Engineer: A methionine sits just along a helix from a glutamate, between the acidic and greasy parts of this site. The target is a transcriptional regulator from Gammaproteobacteria, and the binder is a 64-residue minibinder.

The target sequence is MTVAAFKDTCYSFALAAQPYLYIADQHHYEETLQLIENLLEEADDSKNNPINAVIELLSQAVETYENNDKELVEFENYAMAQSSDLTVLRVLMDQHALGTADLPEIGSKSMVSRVLSGQRSLNKNHIKALSERFNLDPALFF

The starting binder is MYILIRKEEDIEKALEKVKHNKDDAAYYLKQTKIFVRIMQRKGELTEEILELYITMRTTYKILS

Modelled complex:
Amino acid sequence: MTVAAFKDTCYSFALAAQPYLYIADQHHYEETLQLIENLLEEADDSKNNPINAVIELLSQAVETYENNDKELVEFENYAMAQSSDLTVLRVLMDQHALGTADLPEIGSKSMVSRVLSGQRSLNKNHIKALSERFNLDPALFF
Amino acid sequence: MYILIRKEEDIEKALEKVKHNKDDAAYYLKQTKIFVRIMQRKGELTEEILELYITMRTTYKILS
Repeated sequence: MTVAAFKDTCYSFALAAQPYLYIADQHHYEETLQLIENLLEEADDSKNNPINAVIELLSQAVETYENNDKELVEFENYAMAQSSDLTVLRVLMDQHALGTADLPEIGSKSMVSRVLSGQRSLNKNHIKALSERFNLDPALFF
Repeated sequence: MYILIRKEEDIEKALEKVKHNKDDAAYYLKQTKIFVRIMQRKGELTEEILELYITMRTTYKILS
């Protein structure tokens, strides 16, 4: 491909792609999601597939639109409300390869097991100690 | 390793990859959110997929 031919291709792409790279309304947002889905169906798992770069570009445009749209921000808030203090605890245990004997902040192995099964709740002192140990914002547990 | 998130199992693979890596977690959180939106639009969003999204989001927040 010559430099001149590549430049023509770039211009044609820009004209066609502009409403999907700089999403301004819900109509183009929905079309962009449909386009990403179609590209994902055709993509293979090859790291070098050039379509993956297009999927990334479109995904960034979608994220930008979602961050500025009140209804879609409300979905994120709903997802946050579905999380629990046990979600945070389980992720921490997995990340640090911790067993029930490795959490003296909560108590004995038996106590930790009861917390994980939902038979006992994390209290404010547990959350404070876990937050200090793992350098976390305590708000993550709520 | 590069993972395309096209189905529920891909999120699980991505979670293992991002466990200790903030940059990977940011990237795959974004891709998981796209997948969730596609499933929601199709009426195919399940509790299992939502729980995986919440786990990915929690992982990113912890690594941040």

How does it sit?

Analyst: Its opening loop and second helix lie against a glutamate-rich face, while its third helix runs past the target's M80 to V88, V91 and L92. Every structure and every shift in binding here comes from computation, with no measurement to confirm it.

Engineer: Take R37A, in the binder's second helix. The arginine rests on the target's L33 and F75, pairs with E66 and hydrogen-bonds to the backbone of L72.

Analyst: Predicted affinity holds steady. Alanine keeps only the L33 contact, and the binder's R41 now leans on L33 too. The arginine seems to contribute less than its contacts suggest. The starting design remains the current lead.

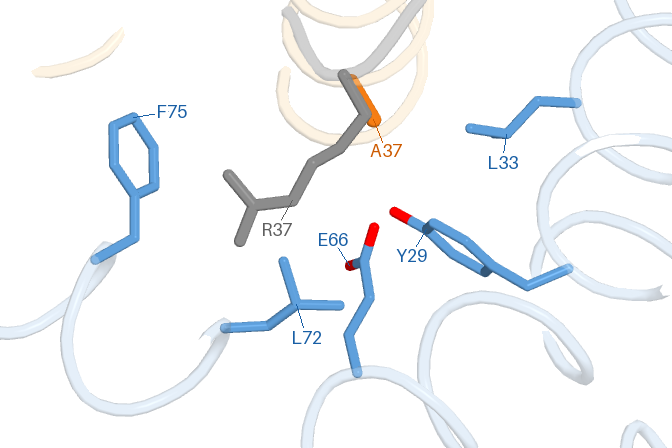
R37A beside target L33, E66, L72 and F75, with the old side chain gray, the new one orange and target residues blue. Dashes in these pictures mark polar contacts in a single prediction; only those that persist from model to model count as bonds in the text.

Engineer: What about Y2M, in the opening loop? The tyrosine lies against the target's K47 and N52 and hydrogen-bonds to E56.

Analyst: The modelled interaction is about as strong as before. Methionine gives up those contacts and only grazes D45, so the tyrosine appears dispensable. The swap is not kept.

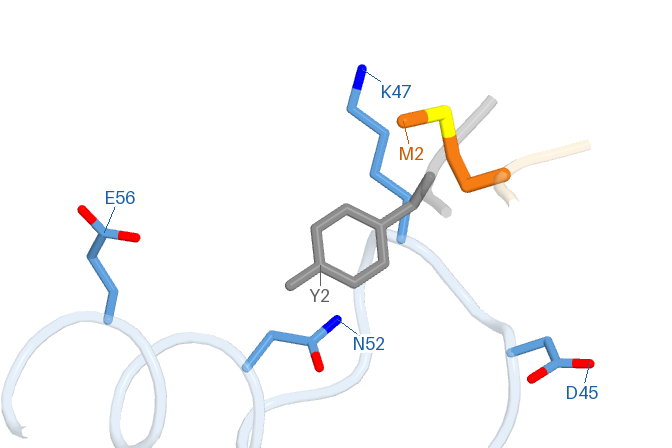
Y2M with target D45, K47, N52 and E56.

Engineer: In the third helix, I62 nestles against the target's V88, V91 and L92. What does I62K do?

Analyst: Predicted affinity falls sharply, and the mutant has no reliable pose from which to read contacts. Burying a charge among those hydrocarbon side chains is probably too costly.

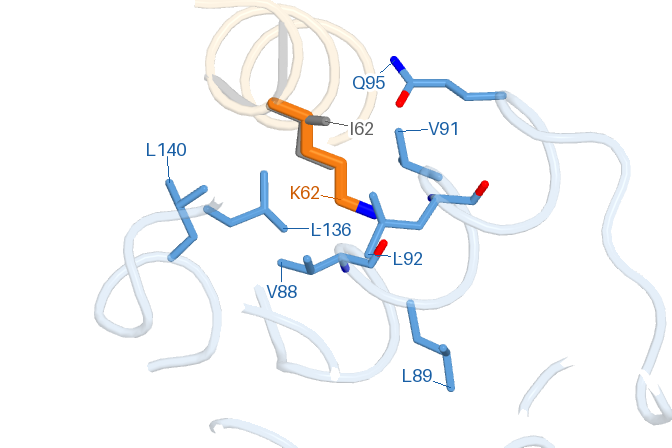
I62K laid onto the earlier design's pose, near target V88, V91 and L92.

Engineer: And L63I next door, where the leucine just brushes the target's Q95?

Analyst: There is no real change in predicted binding, and the current lead stands. Isoleucine brushes Q95 in the same way, as might be expected of similar side chains at the rim.

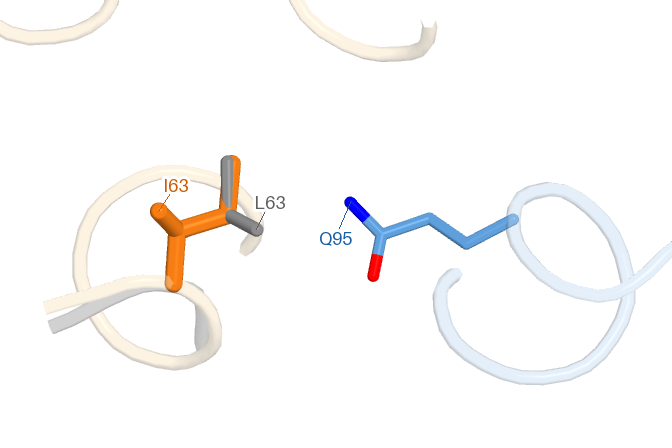
L63I beside target Q95.

Engineer: T58L changes a third-helix threonine that sits against the target's T87, V88 and V91.

Analyst: That is predicted to weaken binding. Leucine reaches M80 and keeps T87 and V91 but loses V88, and the binder's K19 and H20 lose hydrogen bonds to Q95. The space may suit a compact side chain better.

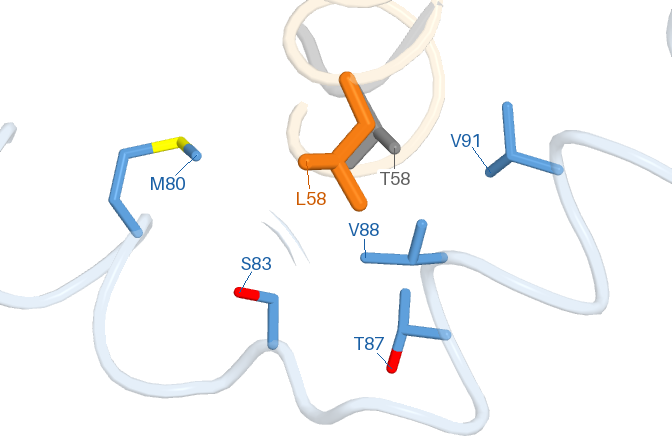
T58L among target M80, T87, V88 and V91.

Engineer: How about H20F? This loop histidine touches the target's Q95 and hydrogen-bonds to its backbone.

Analyst: Predicted affinity stays level. Phenylalanine still rests on Q95 without the hydrogen bond, which suggests that bond is worth little. The histidine stays.

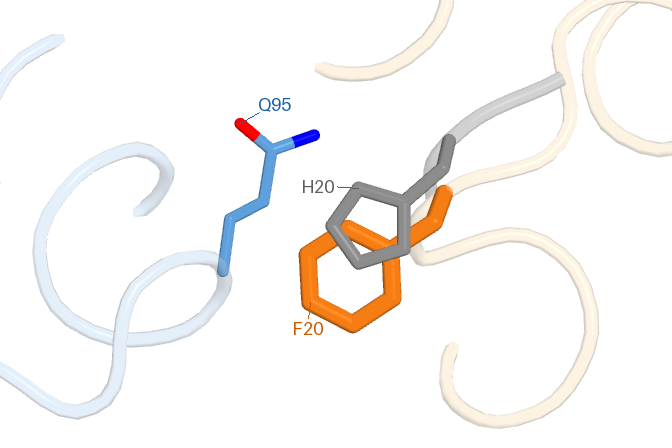
H20F next to target Q95.

Engineer: K42F/R57E alters two salt bridges. The binder's K42, in the second helix, pairs with E37; its R57, in the third, pairs with E76 and touches M80.

Analyst: Together they leave the modelled interaction much the same, and neither is adopted. F42 only skims Q34 and E37, while E57 keeps the M80 contact. Neither bridge looks essential, although opposing effects could cancel.

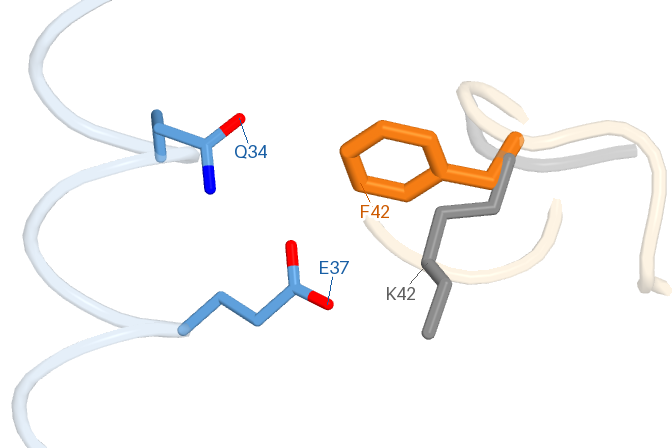
K42F, from K42F/R57E, with target Q34 and E37.

Engineer: Now L4M/I34M. In the binder's opening loop, L4 touches A43, D44 and N52. In its second helix, I34 meets I36, S59 and V62.

Analyst: The pair makes no clear difference to predicted affinity, so the current lead is unchanged. M4 shifts to N52 and I55, and M34 keeps the isoleucine's partners. Both sites seem to tolerate a flexible hydrophobic replacement.

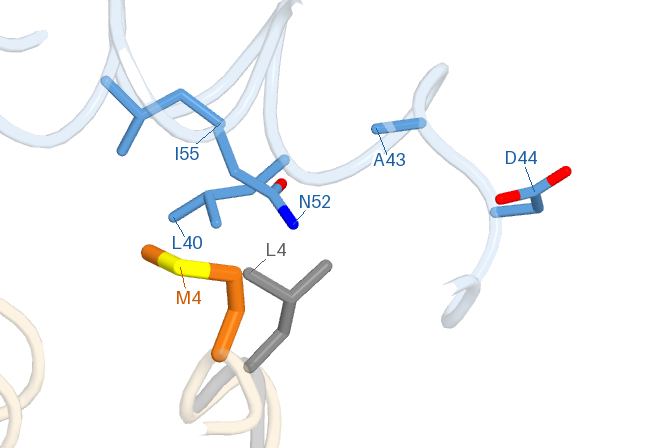
L4M, from L4M/I34M, near target A43, D44, N52 and I55.

Engineer: Back at the tyrosine that touches the target's K47, N52 and E56, what does Y2F give?

Analyst: Predicted affinity rises, and this mutant becomes the current lead. The ring stays on K47 and N52, without the hydrogen bond to E56. Perhaps the hydroxyl costs more to strip of water than it repays. Methionine also lacks it but loses the ring's packing, which could explain its neutral result.

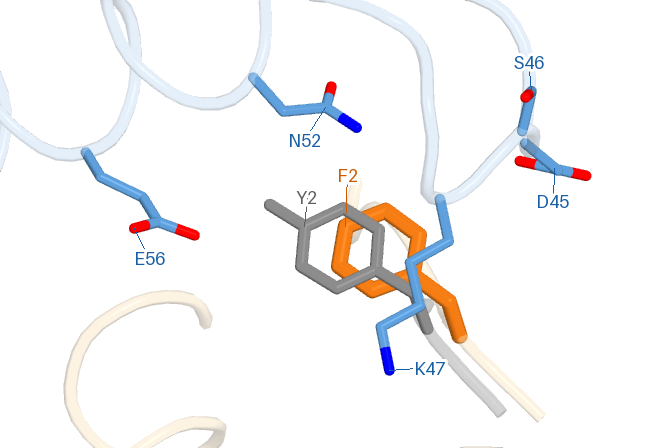
Y2F with target K47, N52 and E56.

Engineer: I62L puts an isomer in place of the isoleucine on the target's V88, V91 and L92.

Analyst: The modelled interaction gets weaker. Leucine keeps those partners and even adds L136, so the contacts alone don't explain it. Taken with the lysine result, this patch seems to want both hydrophobicity and isoleucine's particular shape.

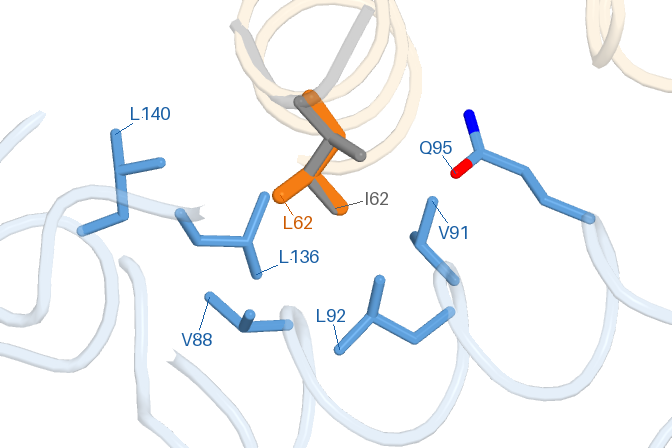
I62L among target V88, V91, L92 and L136.

Engineer: Consider K19H/Q31A. The binder's K19, in the first helix, forms a salt bridge with D94 and a backbone hydrogen bond with Q95. Its Q31, in the second, lightly touches I55 and S59.

Analyst: Predicted affinity falls. H19 keeps the Q95 bond but offers D94 only a hydrogen bond, and A31 makes no lasting contact. The missing charge pair is a plausible cause, but either swap could be responsible.

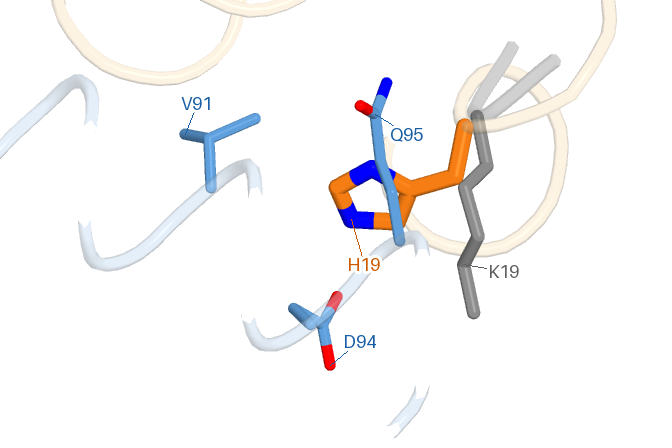
K19H, from K19H/Q31A, facing target D94 and Q95.

Engineer: What about R41Y, in the second helix? In the current lead, the arginine lies on the target's L33 and pairs with E30.

Analyst: Predicted binding is essentially unmoved, and the arginine stays. Tyrosine covers E30, L33 and Q34 and hydrogen-bonds to Q34, which may make up for the salt bridge.

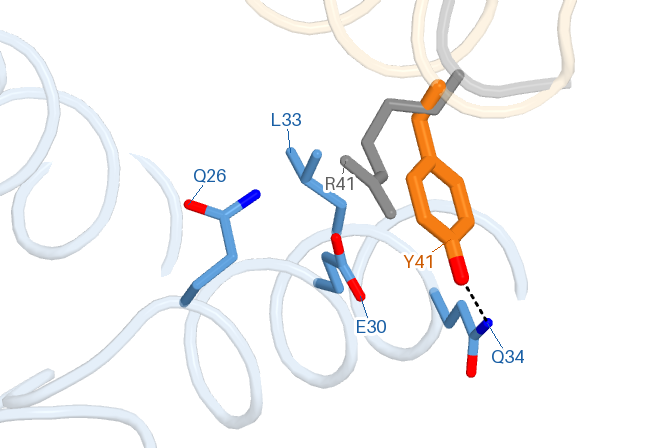
R41Y with target E30, L33 and Q34.

Engineer: Earlier in that helix, K30 hydrogen-bonds to the target's Q60 and pairs with E63. How does K30L fare?

Analyst: It is predicted to strengthen binding and is carried forward. Leucine lies across S59, Q60 and E63, while the binder's K33 takes over the salt bridge to E63. The likely benefit is added packing with the acid still paired.

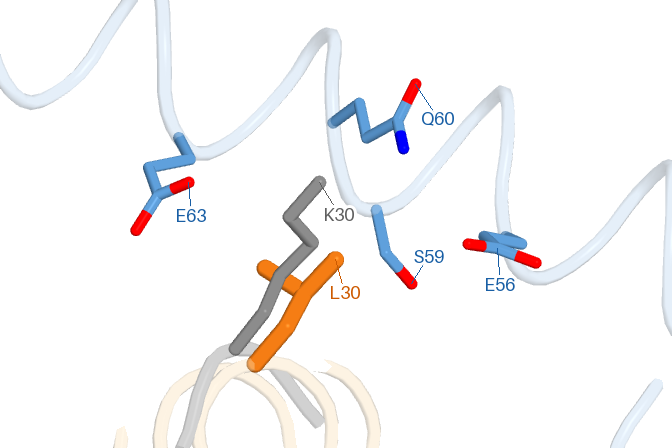
K30L against target S59, Q60 and E63.

Engineer: And R41E? The arginine now touches the target's L33, hydrogen-bonds to Q34 and pairs with E37.

Analyst: The modelled interaction gets much weaker. Glutamate still touches L33 but sits close to the target's E30. Since neutral tyrosine is tolerated, repulsion is a likelier cause than the loss of positive charge alone.

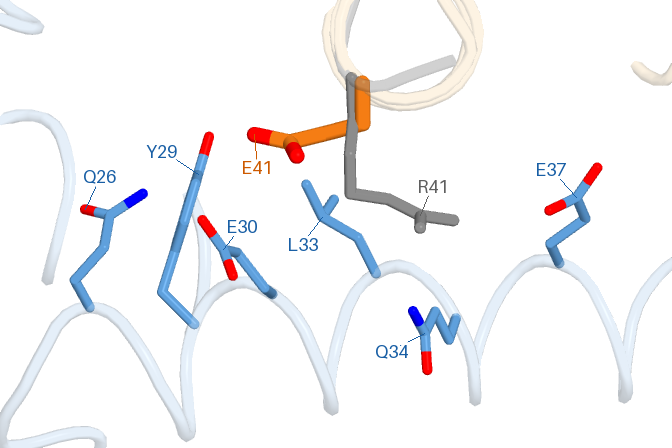
R41E near target E30, L33, Q34 and E37.

Engineer: L30A shortens the leucine lying across the target's S59, Q60 and E63.

Analyst: Predicted affinity falls steeply. Alanine has no consistent contact with the target. Lysine and leucine both reach this surface, so the position apparently needs some length, and leucine's bulk serves best of the three.

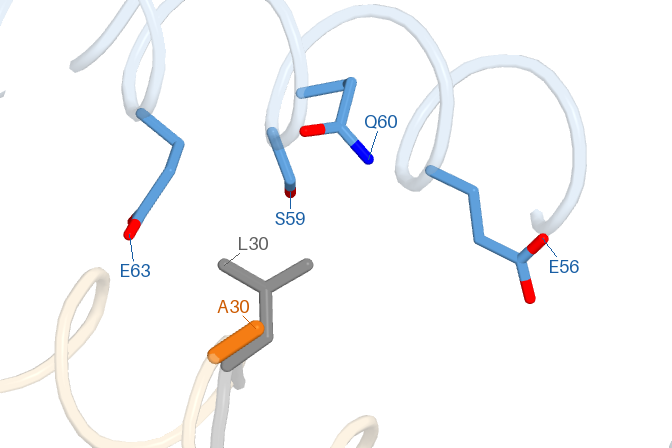
L30A opposite target S59, Q60 and E63.

Engineer: How does V18A/R57Y do? The binder's V18, in the first helix, has no stable target contact. Its R57 pairs with E76 and touches M80.

Analyst: The modelled interaction gets stronger, and both swaps join the current lead. A18 stays off the target, while Y57 rests on M80 without the salt bridge. The binder's K19 and H20 also regain contacts with Q95. Aromatic rings suit methionine, but the credit can't be divided between the swaps.

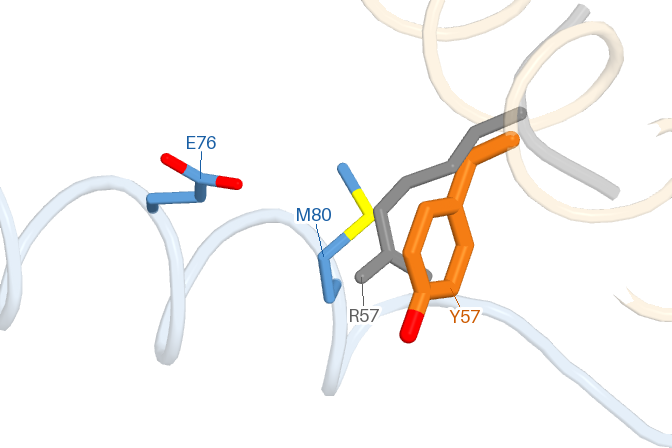
R57Y, from V18A/R57Y, with target E76 and M80.

Engineer: Then K33F, in the second helix, where the lysine forms salt bridges with the target's E63 and E66?

Analyst: This is predicted to weaken binding greatly. The ring touches both glutamates but can't balance their charge. With leucine at binder position 30, K33 is probably an important partner for that acidic patch.

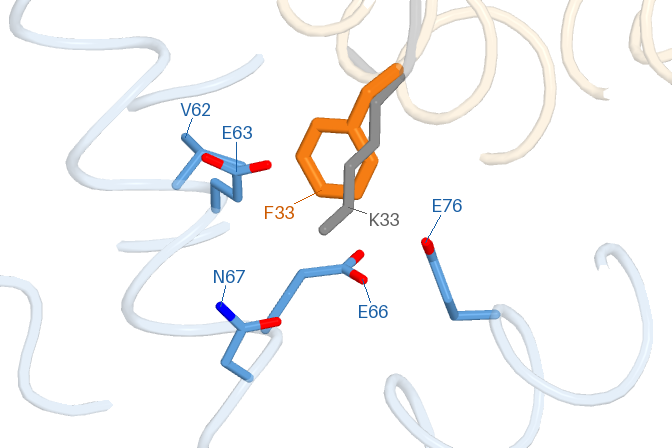
K33F beside target E63 and E66.

Engineer: In the third helix, L50 only just reaches the target's A79. What comes of L50Y?

Analyst: Predicted affinity rises, making this mutant the current lead. Tyrosine hydrogen-bonds to E76, and the binder's R37 gains a salt bridge there too, although K33 loses its bridge to E66. The longer side chain seems to put a donor within reach of the acid.

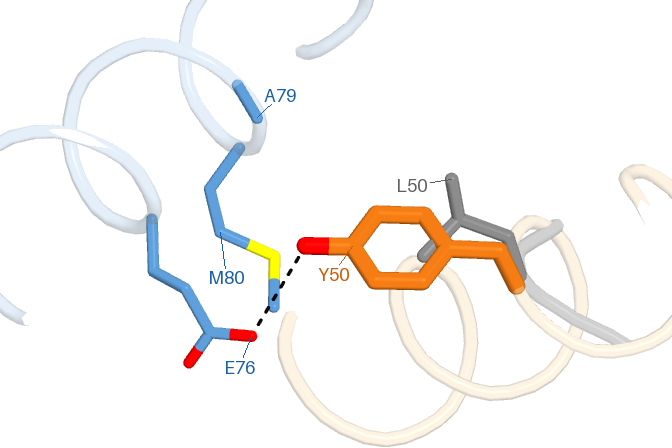
L50Y with target E76, A79 and M80.

Engineer: And Q31R? That second-helix glutamine grazes the target's I55, E56 and S59.

Analyst: The modelled interaction gets weaker, so the glutamine stays. Arginine only skims those residues and L40, forming no salt bridge with E56, and the binder's distant Y50 loses its hydrogen bond to E76. The local contacts offer no clear explanation.

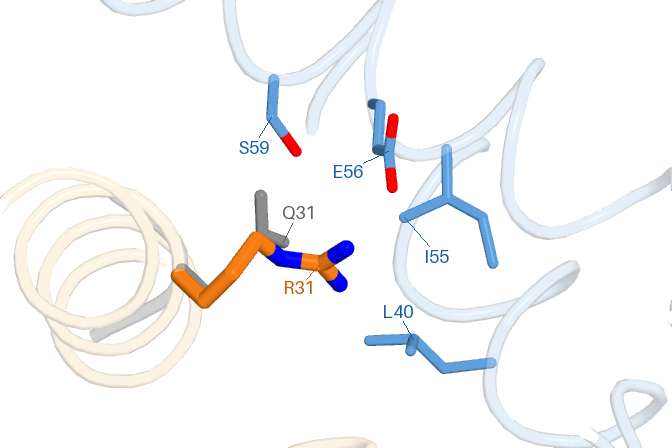
Q31R near target L40, I55, E56 and S59.

Engineer: Which design comes out best overall?

Analyst: The one carrying Y2F/V18A/K30L/L50Y/R57Y. Its predicted binding is far stronger than the starting design's, and its modelled interface is confident.

Its sequence is MFILIRKEEDIEKALEKAKHNKDDAAYYLLQTKIFVRIMQRKGELTEEIYELYITMYTTYKILS

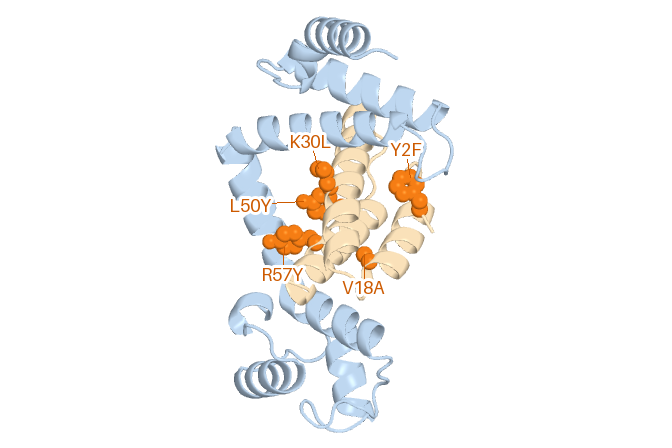
The whole final complex, with the target pale blue, the binder pale orange and side chains that differ from the start as orange spheres.

Engineer: So what does this target want from a binder?

Analyst: On the hydrophobic patch around the target's V88 and V91, the predictions favor isoleucine at binder position 62 and a compact threonine at 58. On the acidic face, they favor leucine at 30 for packing, with lysine at 33 to pair with E63, and arginine or tyrosine at 41.

They also favor phenylalanine at binder position 2 against K47 and N52, and tyrosine at 50 to hydrogen-bond with E76. Tyrosine at 57 on M80 and lysine at 19 beside D94 look useful, though the evidence comes only from paired swaps.

The choices they disfavor are lysine or leucine at 62, leucine at 58, alanine at 30, phenylalanine at 33, glutamate at 41 and arginine at 31. Some salt bridges can go at little predicted cost, so the pattern to aim for is close packing that leaves the target's clustered glutamates with partners and keeps negative charge away from its E30.